# Design review: a nanobody against a DUF1840 domain-containing protein

The target is a DUF1840 domain-containing protein from Alcaligenaceae, possibly a single domain of it. Its binding site combines a largely hydrophobic stretch of β-strands with neighbouring helices and loops.

Target sequence: MIVTFRSKAAGAVIMLGEHAKPLLELAGKPSDIAGGTRGVFTPEQLGEAIRRIEAALGNERDPQFDETDPVEKEKAARYVGLKQRAFPLLDMLRKAHEQQVNVTWES

Starting nanobody (VHH, 123 residues): EVQLVESGGGLVQPGRSLTLSCAASGFTISNNAVGWYRQAPGKQRELVAAILRSSTTYADSVKGRFTISRDNAKNSIYLQMNSLRPEDTALYYCAIKELEKGGSWYKILKEYWGQGTQVTVSS

This is the structural model for those sequences.
Amino acid sequence: MIVTFRSKAAGAVIMLGEHAKPLLELAGKPSDIAGGTRGVFTPEQLGEAIRRIEAALGNERDPQFDETDPVEKEKAARYVGLKQRAFPLLDMLRKAHEQQVNVTWES
Amino acid sequence: EVQLVESGGGLVQPGRSLTLSCAASGFTISNNAVGWYRQAPGKQRELVAAILRSSTTYADSVKGRFTISRDNAKNSIYLQMNSLRPEDTALYYCAIKELEKGGSWYKILKEYWGQGTQVTVSS
């Protein structure tokens, strides 16, 4: 599935649905909405969506990973991967929040 | 100037097949997102099928019946529609999205849309 995110505040972004659905769920959308054909974050929903994604990424100043521990090293690599996957949506949400406009997605 | 011209629509009986074509000019379709969308009266436009690189996607309502394909040599996009149902009646649009890659995601630089071709499935 190909998902397109749009907002007046930012350029449109495409990603595969396998990447989009987990991000939408992370941002607070139920699984049936996150996996649906279309949806919206209204200006009133943007702040919470941003906070949810940021919480999952952890505090940028304090990722606490022990590089000498293989399990902790794997967590650090996975955290960086999620951050890169979430960036276009998080960036769009932040810009839309600043301008108080919708963020929409559709397949 | 980019132009997209859809063809192949028409009136057909349920259970029959149609092939839609979209000829692109002024733009090379390789390495971009291409797709078919449809809009039925009183409904919102919906994705039918799309290709992004080597990945294809289909709306659940058309999986197993419709097949999207691309011919880069002819700069054309096709939609094979089999086992047509009355619910498939709609104006079908082809679309091309010019992309800038950004890792596992793409930024849309520009979108191109055709004017649509009507498909009517009725007894």

Numbering runs sequentially along each chain and follows no antibody scheme. The target's strands present Ile2, Val13, Ile14, Met15 and the charged Arg6, with Ala12 in a loop and His19 and Pro88 on helices. The starting nanobody meets target Ile2 through CDR2 and the others through CDR3.

All structures and binding outcomes here are predictions, with no experimental measurements behind them. Each trial is built on and compared with the working design, meaning the best one so far.

## Trial 1: L52I, T57M and W105L

Combining L52I and T57M in CDR2 with W105L in CDR3 is predicted to diminish binding greatly. Beforehand, binder Leu52 and Thr57 rest on target Ile2, and binder Trp105 covers target Val13, Met15 and Pro88. The variant cannot be placed reliably. Leucine may be too small to replace the indole ring, but any of the substitutions could contribute.

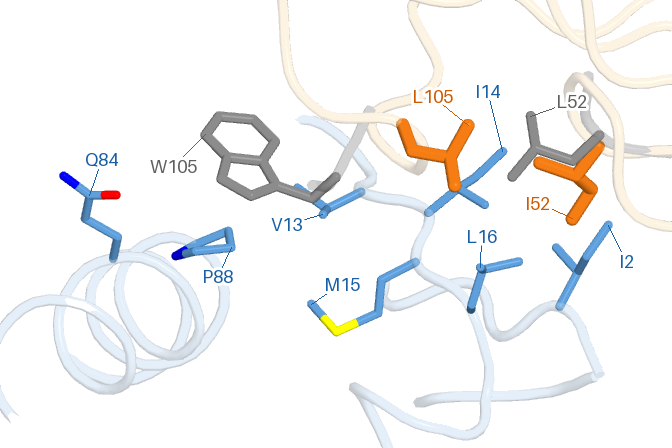
W105L and L52I are overlaid on the earlier pose, with old side chains gray, new ones orange, and target residues, including Ile2, Met15 and Pro88, blue. Dashes in these pictures mark polar contacts in a single prediction; a bond that most other predictions lack is treated as absent in the text.

## Trial 2: A50N

With A50N in CDR2, computed binding is essentially unchanged. Alanine only grazes target Ile2, while the longer asparagine packs against it. A polar amide probably gains little from a hydrocarbon neighbour, and the working design keeps alanine.

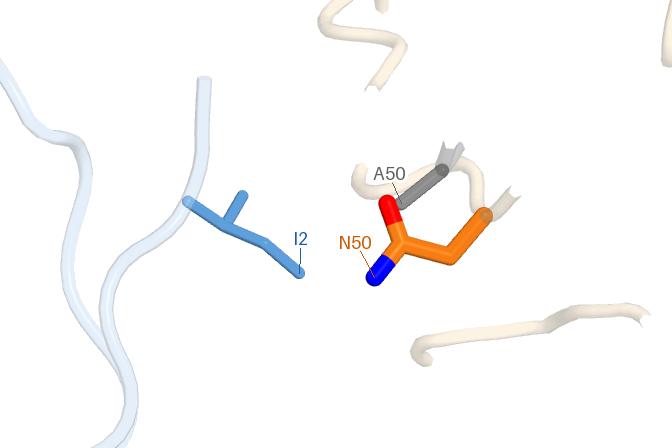
A50N is shown beside target Ile2.

## Trial 3: Y106I

Predicted affinity is lower after Y106I in CDR3. Binder Tyr106 forms a main-chain hydrogen bond with target Ile14, and the variant's pose is uncertain. Isoleucine has the same backbone groups, so that bond alone does not explain the loss; the ring may help position the loop.

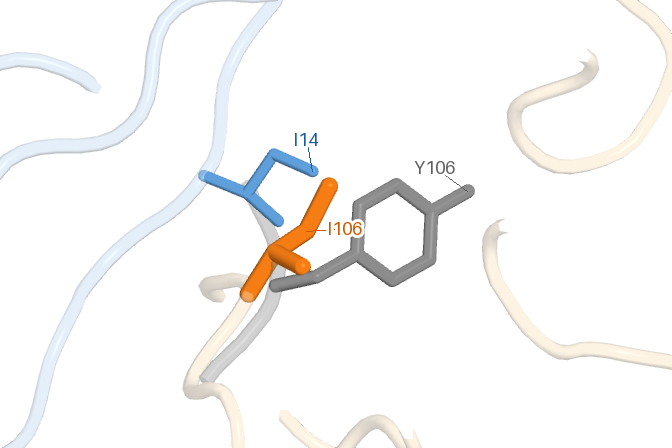
Y106I appears with target Ile14.

## Trial 4: L99Y

L99Y in CDR3 makes the nanobody far less likely to bind, by the model. The leucine lies just within reach of target Ile14, and no dependable complex emerges with tyrosine. A large, rigid ring may crowd the loop or the interface.

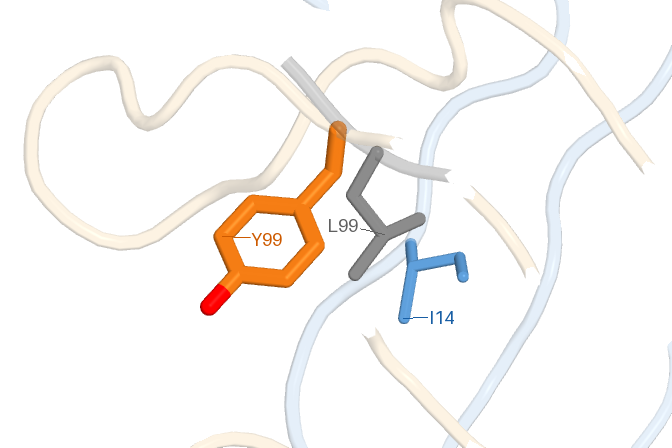
L99Y is drawn near target Ile14.

## Trial 5: T57R

The predicted effect of T57R in CDR2 is negative. Threonine sits against target Ile2, whereas arginine's contacts cannot be assigned with confidence. A long, charged side chain plausibly suits this hydrophobic spot less well than a compact one.

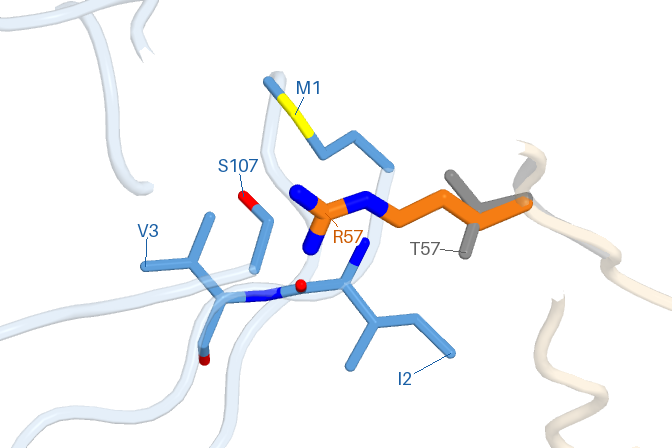
T57R is laid onto the earlier pose near target Met1, Ile2, Val3 and Ser107.

## Trial 6: K97I

Computed binding goes down with K97I in CDR3. Binder Lys97 is close to target Arg6, so removing its positive charge should ease repulsion, yet the variant has no well-defined placement. The contacts leave this loss unexplained.

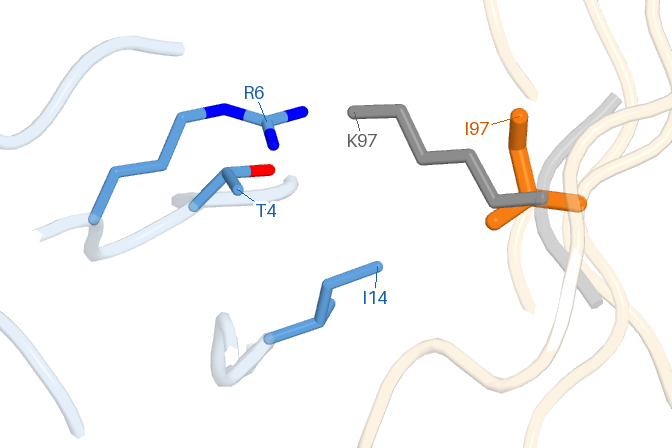
K97I is shown with target Thr4, Arg6 and Ile14.

## Trial 7: I51F and L52G

Predicted affinity is much lower with I51F and L52G in CDR2. Target Ile2 originally has marginal contact with binder Ile51 and packs against binder Leu52; the new arrangement is uncertain. Glycine removes a packing side chain and phenylalanine adds bulk next door, either of which could unsettle the loop.

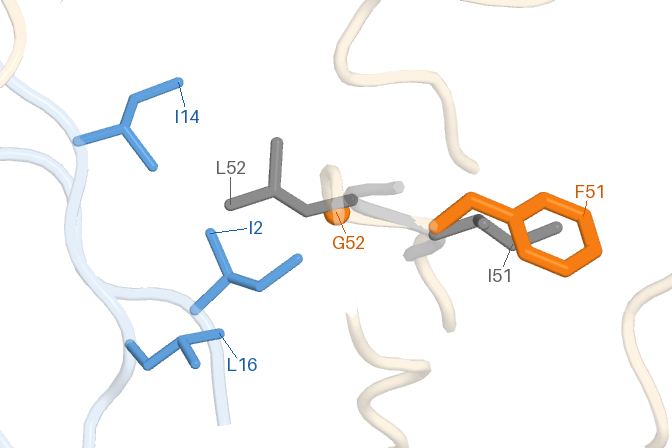
L52G and I51F are superimposed on the earlier pose beside target Ile2, Ile14 and Leu16.

## Trial 8: A33I

A33I in CDR1 is predicted to boost binding. Alanine hardly reaches target Ile14, but isoleucine packs against it, probably filling a gap with matching hydrophobic surface. The gain comes even though binder Trp105 loses its packing on target Val13 and binder Ile108 its backbone hydrogen bond to target Ala12. A33I enters the working design.

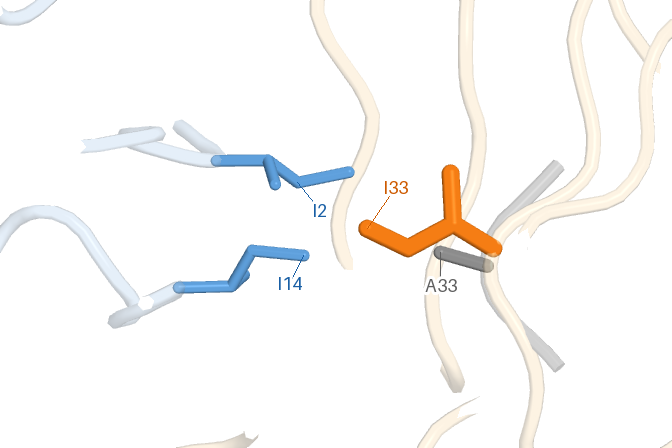
A33I appears beside target Ile2 and Ile14.

## Trial 9: T57K and I108S

T57K in CDR2 with I108S in CDR3 has a negative predicted effect. In the working design, binder Thr57 hydrogen-bonds to the backbone of target Ile2 and leans on target Ser107. Lysine keeps that packing but moves the bond to the Ser107 backbone. Binder Ile108 packs against target Ile14, while serine only brushes target Ala12 and Ile14. Lost hydrophobic cover is a plausible cause, though neither substitution is tested alone.

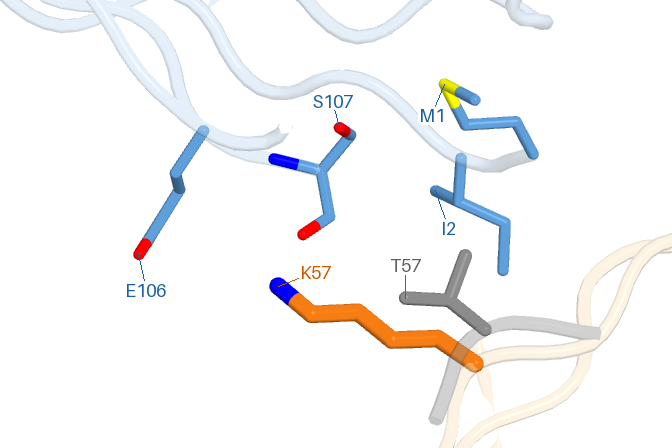
T57K is drawn among target Met1, Ile2, Glu106 and Ser107.

## Trial 10: S55D and K97H

With S55D in CDR2 and K97H in CDR3, computed binding goes down sharply. Binder Ser55 skims target Met1, Ile2 and Leu16, and binder Lys97 remains near target Arg6. The variant gives no trustworthy pose. A carboxylate beside nonpolar residues could be costly, but so could the histidine.

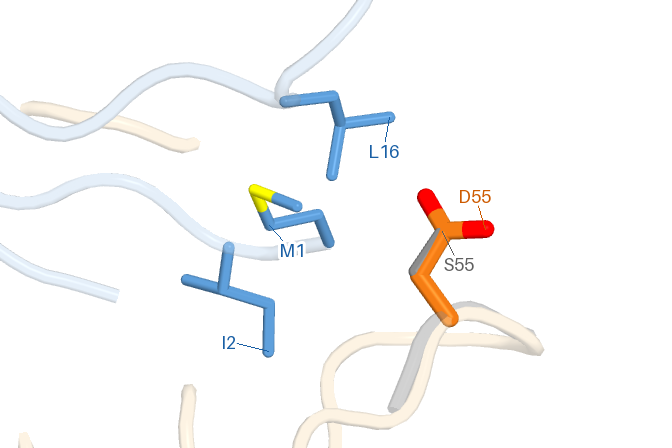
S55D is overlaid on the earlier pose with target Met1, Ile2 and Leu16.

## Trial 11: L52I, Y106L and K107M

By the model, a nanobody carrying L52I in CDR2 plus Y106L and K107M in CDR3 is much less likely to bind. Before the change, binder Leu52 lies against target Ile2 and Leu16, and binder Tyr106 both packs and pairs backbones with target Ile14. Binder Lys107 lightly contacts target Ala12 and Val13. The new contacts are unresolved, although reshaping two packing side chains at once may spoil the fit.

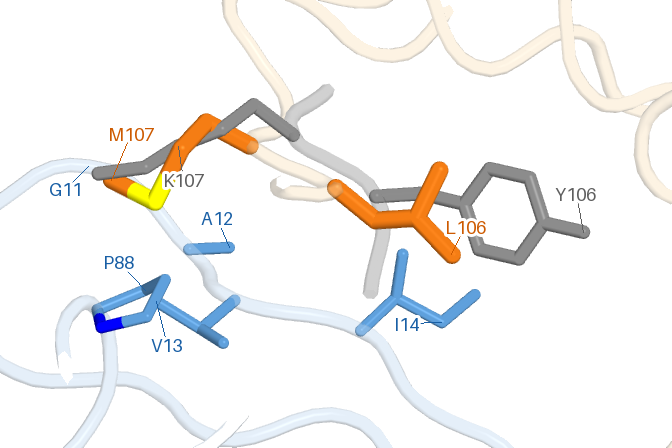
Y106L and K107M are shown with target Gly11 through Ile14 and Pro88.

## Trial 12: S55M and K107F

The predicted effect of S55M in CDR2 with K107F in CDR3 is strongly negative. Binder Met55 makes no lasting contact where serine had faint ones. Binder Phe107 forms a backbone hydrogen bond with target Ile14, where lysine only skirted target Ala12 and Val13. Meanwhile, binder Thr57 loses its bond to target Ile2, and binder Ser104 its packing on target His19. The new backbone pairing may come at the expense of the surrounding fit.

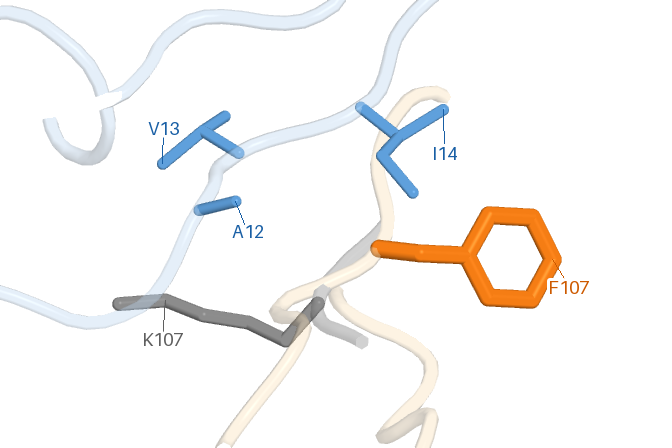
K107F appears alongside target Ala12, Val13 and Ile14.

## Trial 13: G103P and S104G

Computed binding goes up with G103P and S104G in CDR3. Binder Gly103 has no stable partner, whereas proline packs against target Val80 and Gln84. Binder Gly104 keeps only a trace of serine's contact with target His19. Binder Trp105 gains packing on target Arg85, and binder Thr57 loses its bond to target Ile2.

Rigid proline followed by flexible glycine may favor a turn that fits the helical side of the site, but their contributions cannot be separated. Both join A33I in the working design.

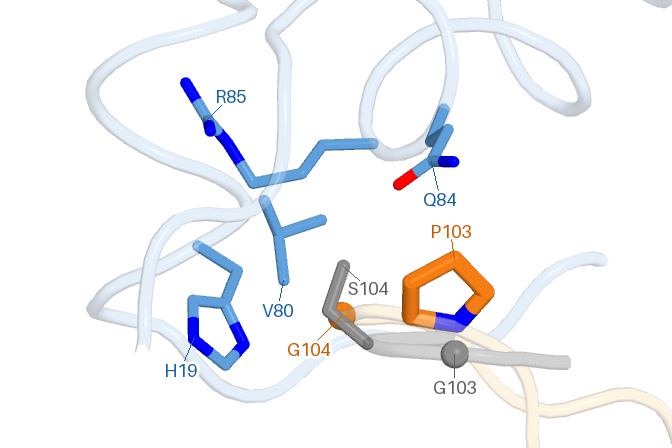
G103P and S104G are drawn with target His19, Val80, Gln84 and Arg85.

## Trial 14: K97F

K97F in CDR3 is predicted to diminish binding greatly. The charge near target Arg6 disappears, but the ring scarcely reaches target Ile14, and binder Tyr106 stops packing there. Binder framework residue Gln44 gains a hydrogen bond and packing with target Arg38, and binder Thr57 settles on target Ile2. These additions evidently fail to compensate, perhaps because this version of the loop accommodates the ring poorly.

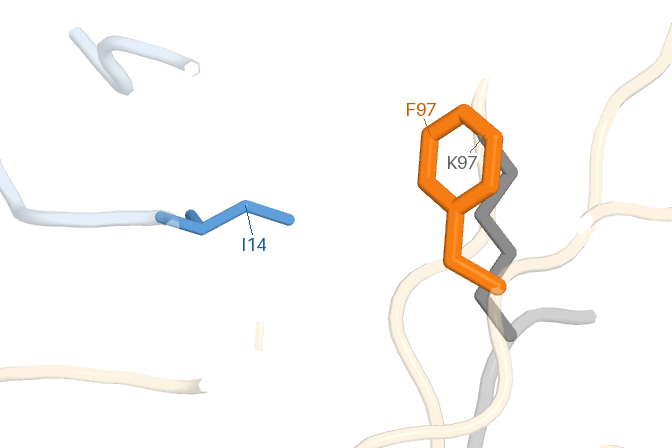
K97F is shown next to target Ile14.

## Trial 15: R53G

Predicted affinity stays about the same with R53G in CDR2. Neither residue holds a consistent contact with the target, which probably explains the tolerance. Binder Thr57 gains packing on target Ile2 without clear benefit, and the working design keeps its arginine.

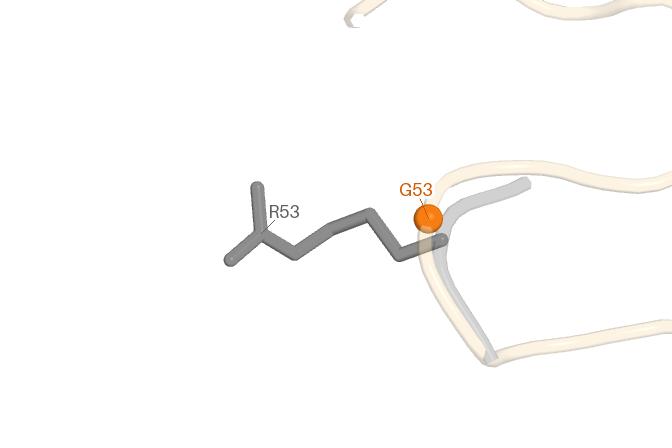
R53G is shown with no target residue close enough to draw.

## Trial 16: K97F and W105G

Pairing K97F with W105G in CDR3 sends computed binding far down. Binder Trp105 packs against target Met15, Arg85 and Pro88 and hydrogen-bonds to the backbone of target Gln84. Glycine manages only glancing contact with target Ile14 and Met15.

The nanobody shifts, its Phe97 packing on target Ile14 and its Leu52 leaving target Ile2. Binder Gln44 and Thr57 gain hydrogen bonds to target Arg38 and Met1, respectively. Losing the indole is probably costly, but K97F alone already produces a large drop.

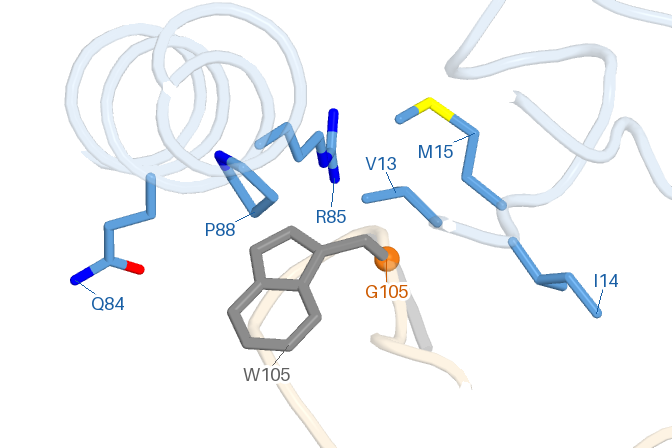
W105G appears with target residues including Met15, Gln84, Arg85 and Pro88.

## Trial 17: G104S, W105L and Y106M

Predicted affinity is far lower with G104S, W105L and Y106M in CDR3. Serine returns at a lightly contacting position, and aliphatic side chains replace both the indole on target Met15, Arg85 and Pro88 and the phenol on target Ile14. No reliable pose results. The loss fits a need for broad aromatic surfaces without isolating either ring.

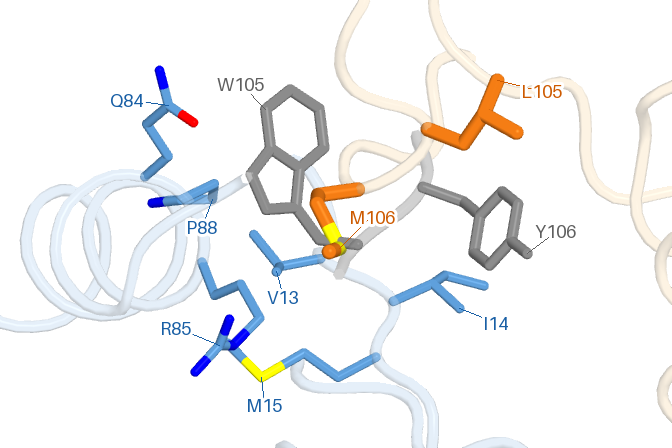
W105L and Y106M are drawn with target residues including Ile14, Met15, Arg85 and Pro88.

## Trial 18: K97F, L99V and K101P

Together, K97F, L99V and K101P in CDR3 are predicted to boost binding. The pose shifts, and binder Phe97 packs against target Ile14, replacing the lysine near target Arg6. Binder Val99 gives up leucine's faint contact with target Ile14, while position 101 has no steady partner before or after.

In the binder's framework, Gln44 gains packing and a hydrogen bond with target Arg38, and Arg45 comes near the like-charged target Arg6. Binder Trp105 loses its packing on target Met15.

Because K97F alone is unfavorable, valine, proline or both probably act indirectly, shaping the loop so that the ring fits. All three substitutions are kept.

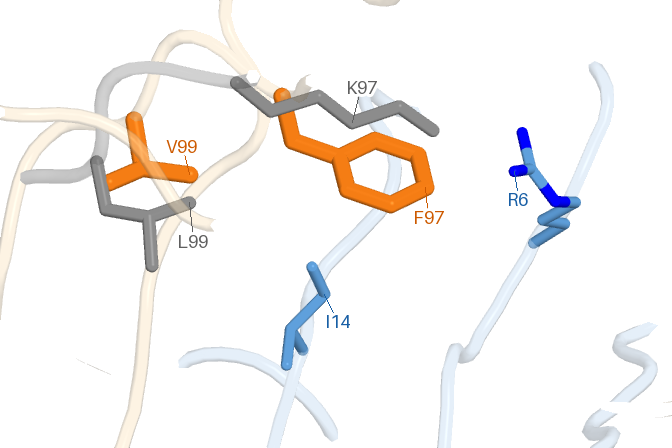
K97F and L99V are shown with target Arg6 and Ile14.

## The resulting design

The best design overall comes from trial 18 and carries A33I, K97F, L99V, K101P, G103P and S104G. Its predicted affinity is much higher than the starting nanobody's, and its interface is modelled with confidence.

Final sequence: EVQLVESGGGLVQPGRSLTLSCAASGFTISNNIVGWYRQAPGKQRELVAAILRSSTTYADSVKGRFTISRDNAKNSIYLQMNSLRPEDTALYYCAIFEVEPGPGWYKILKEYWGQGTQVTVSS

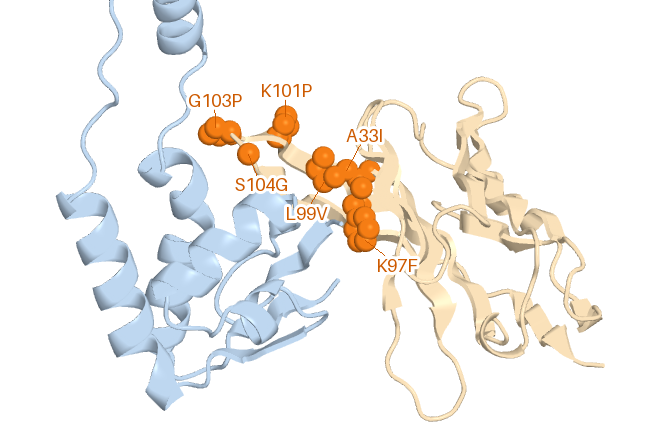
The whole final complex shows the target in pale blue and the binder in pale orange, with side chains that differ from the start as orange spheres.

## What this target wants from a binder

The predictions favor hydrophobic enclosure of target Ile14, here by binder Ile33, Phe97, Tyr106 and Ile108. The last two also pair backbones with target Ile14 and Ala12, respectively. Isoleucine at 33 is the only gain traced to a single substitution, while phenylalanine at 97 appears in an improved design only alongside L99V and K101P.

On the helical side, they favor a Pro103–Gly104–Trp105 segment in the binder. The proline rests on target Gln84, and the large aromatic tryptophan bonds to that residue's backbone while covering target Arg85 and Pro88. At the target's N-terminus, aliphatic or compact side chains suit the surface: binder Leu47 and Leu52 on target Ile2, and binder Thr57 on target Met1.

Polar contacts complete the interface. Binder Glu111 and Arg45 form salt bridges with target Arg6 and Glu106, respectively, and binder Gln44 and Arg45 hydrogen-bond to target Arg38. None of these positions is tested by substitution.

The predictions disfavor tyrosine at binder position 99, arginine at 57, isoleucine at 106, and swapping Lys97 for isoleucine or phenylalanine in isolation. Every combination that replaces binder Leu52, Trp105 or Ile108 also loses ground. They favor keeping these packing residues and both CDR3 rings at 105 and 106, then adding nonpolar contact where the loops can accommodate it.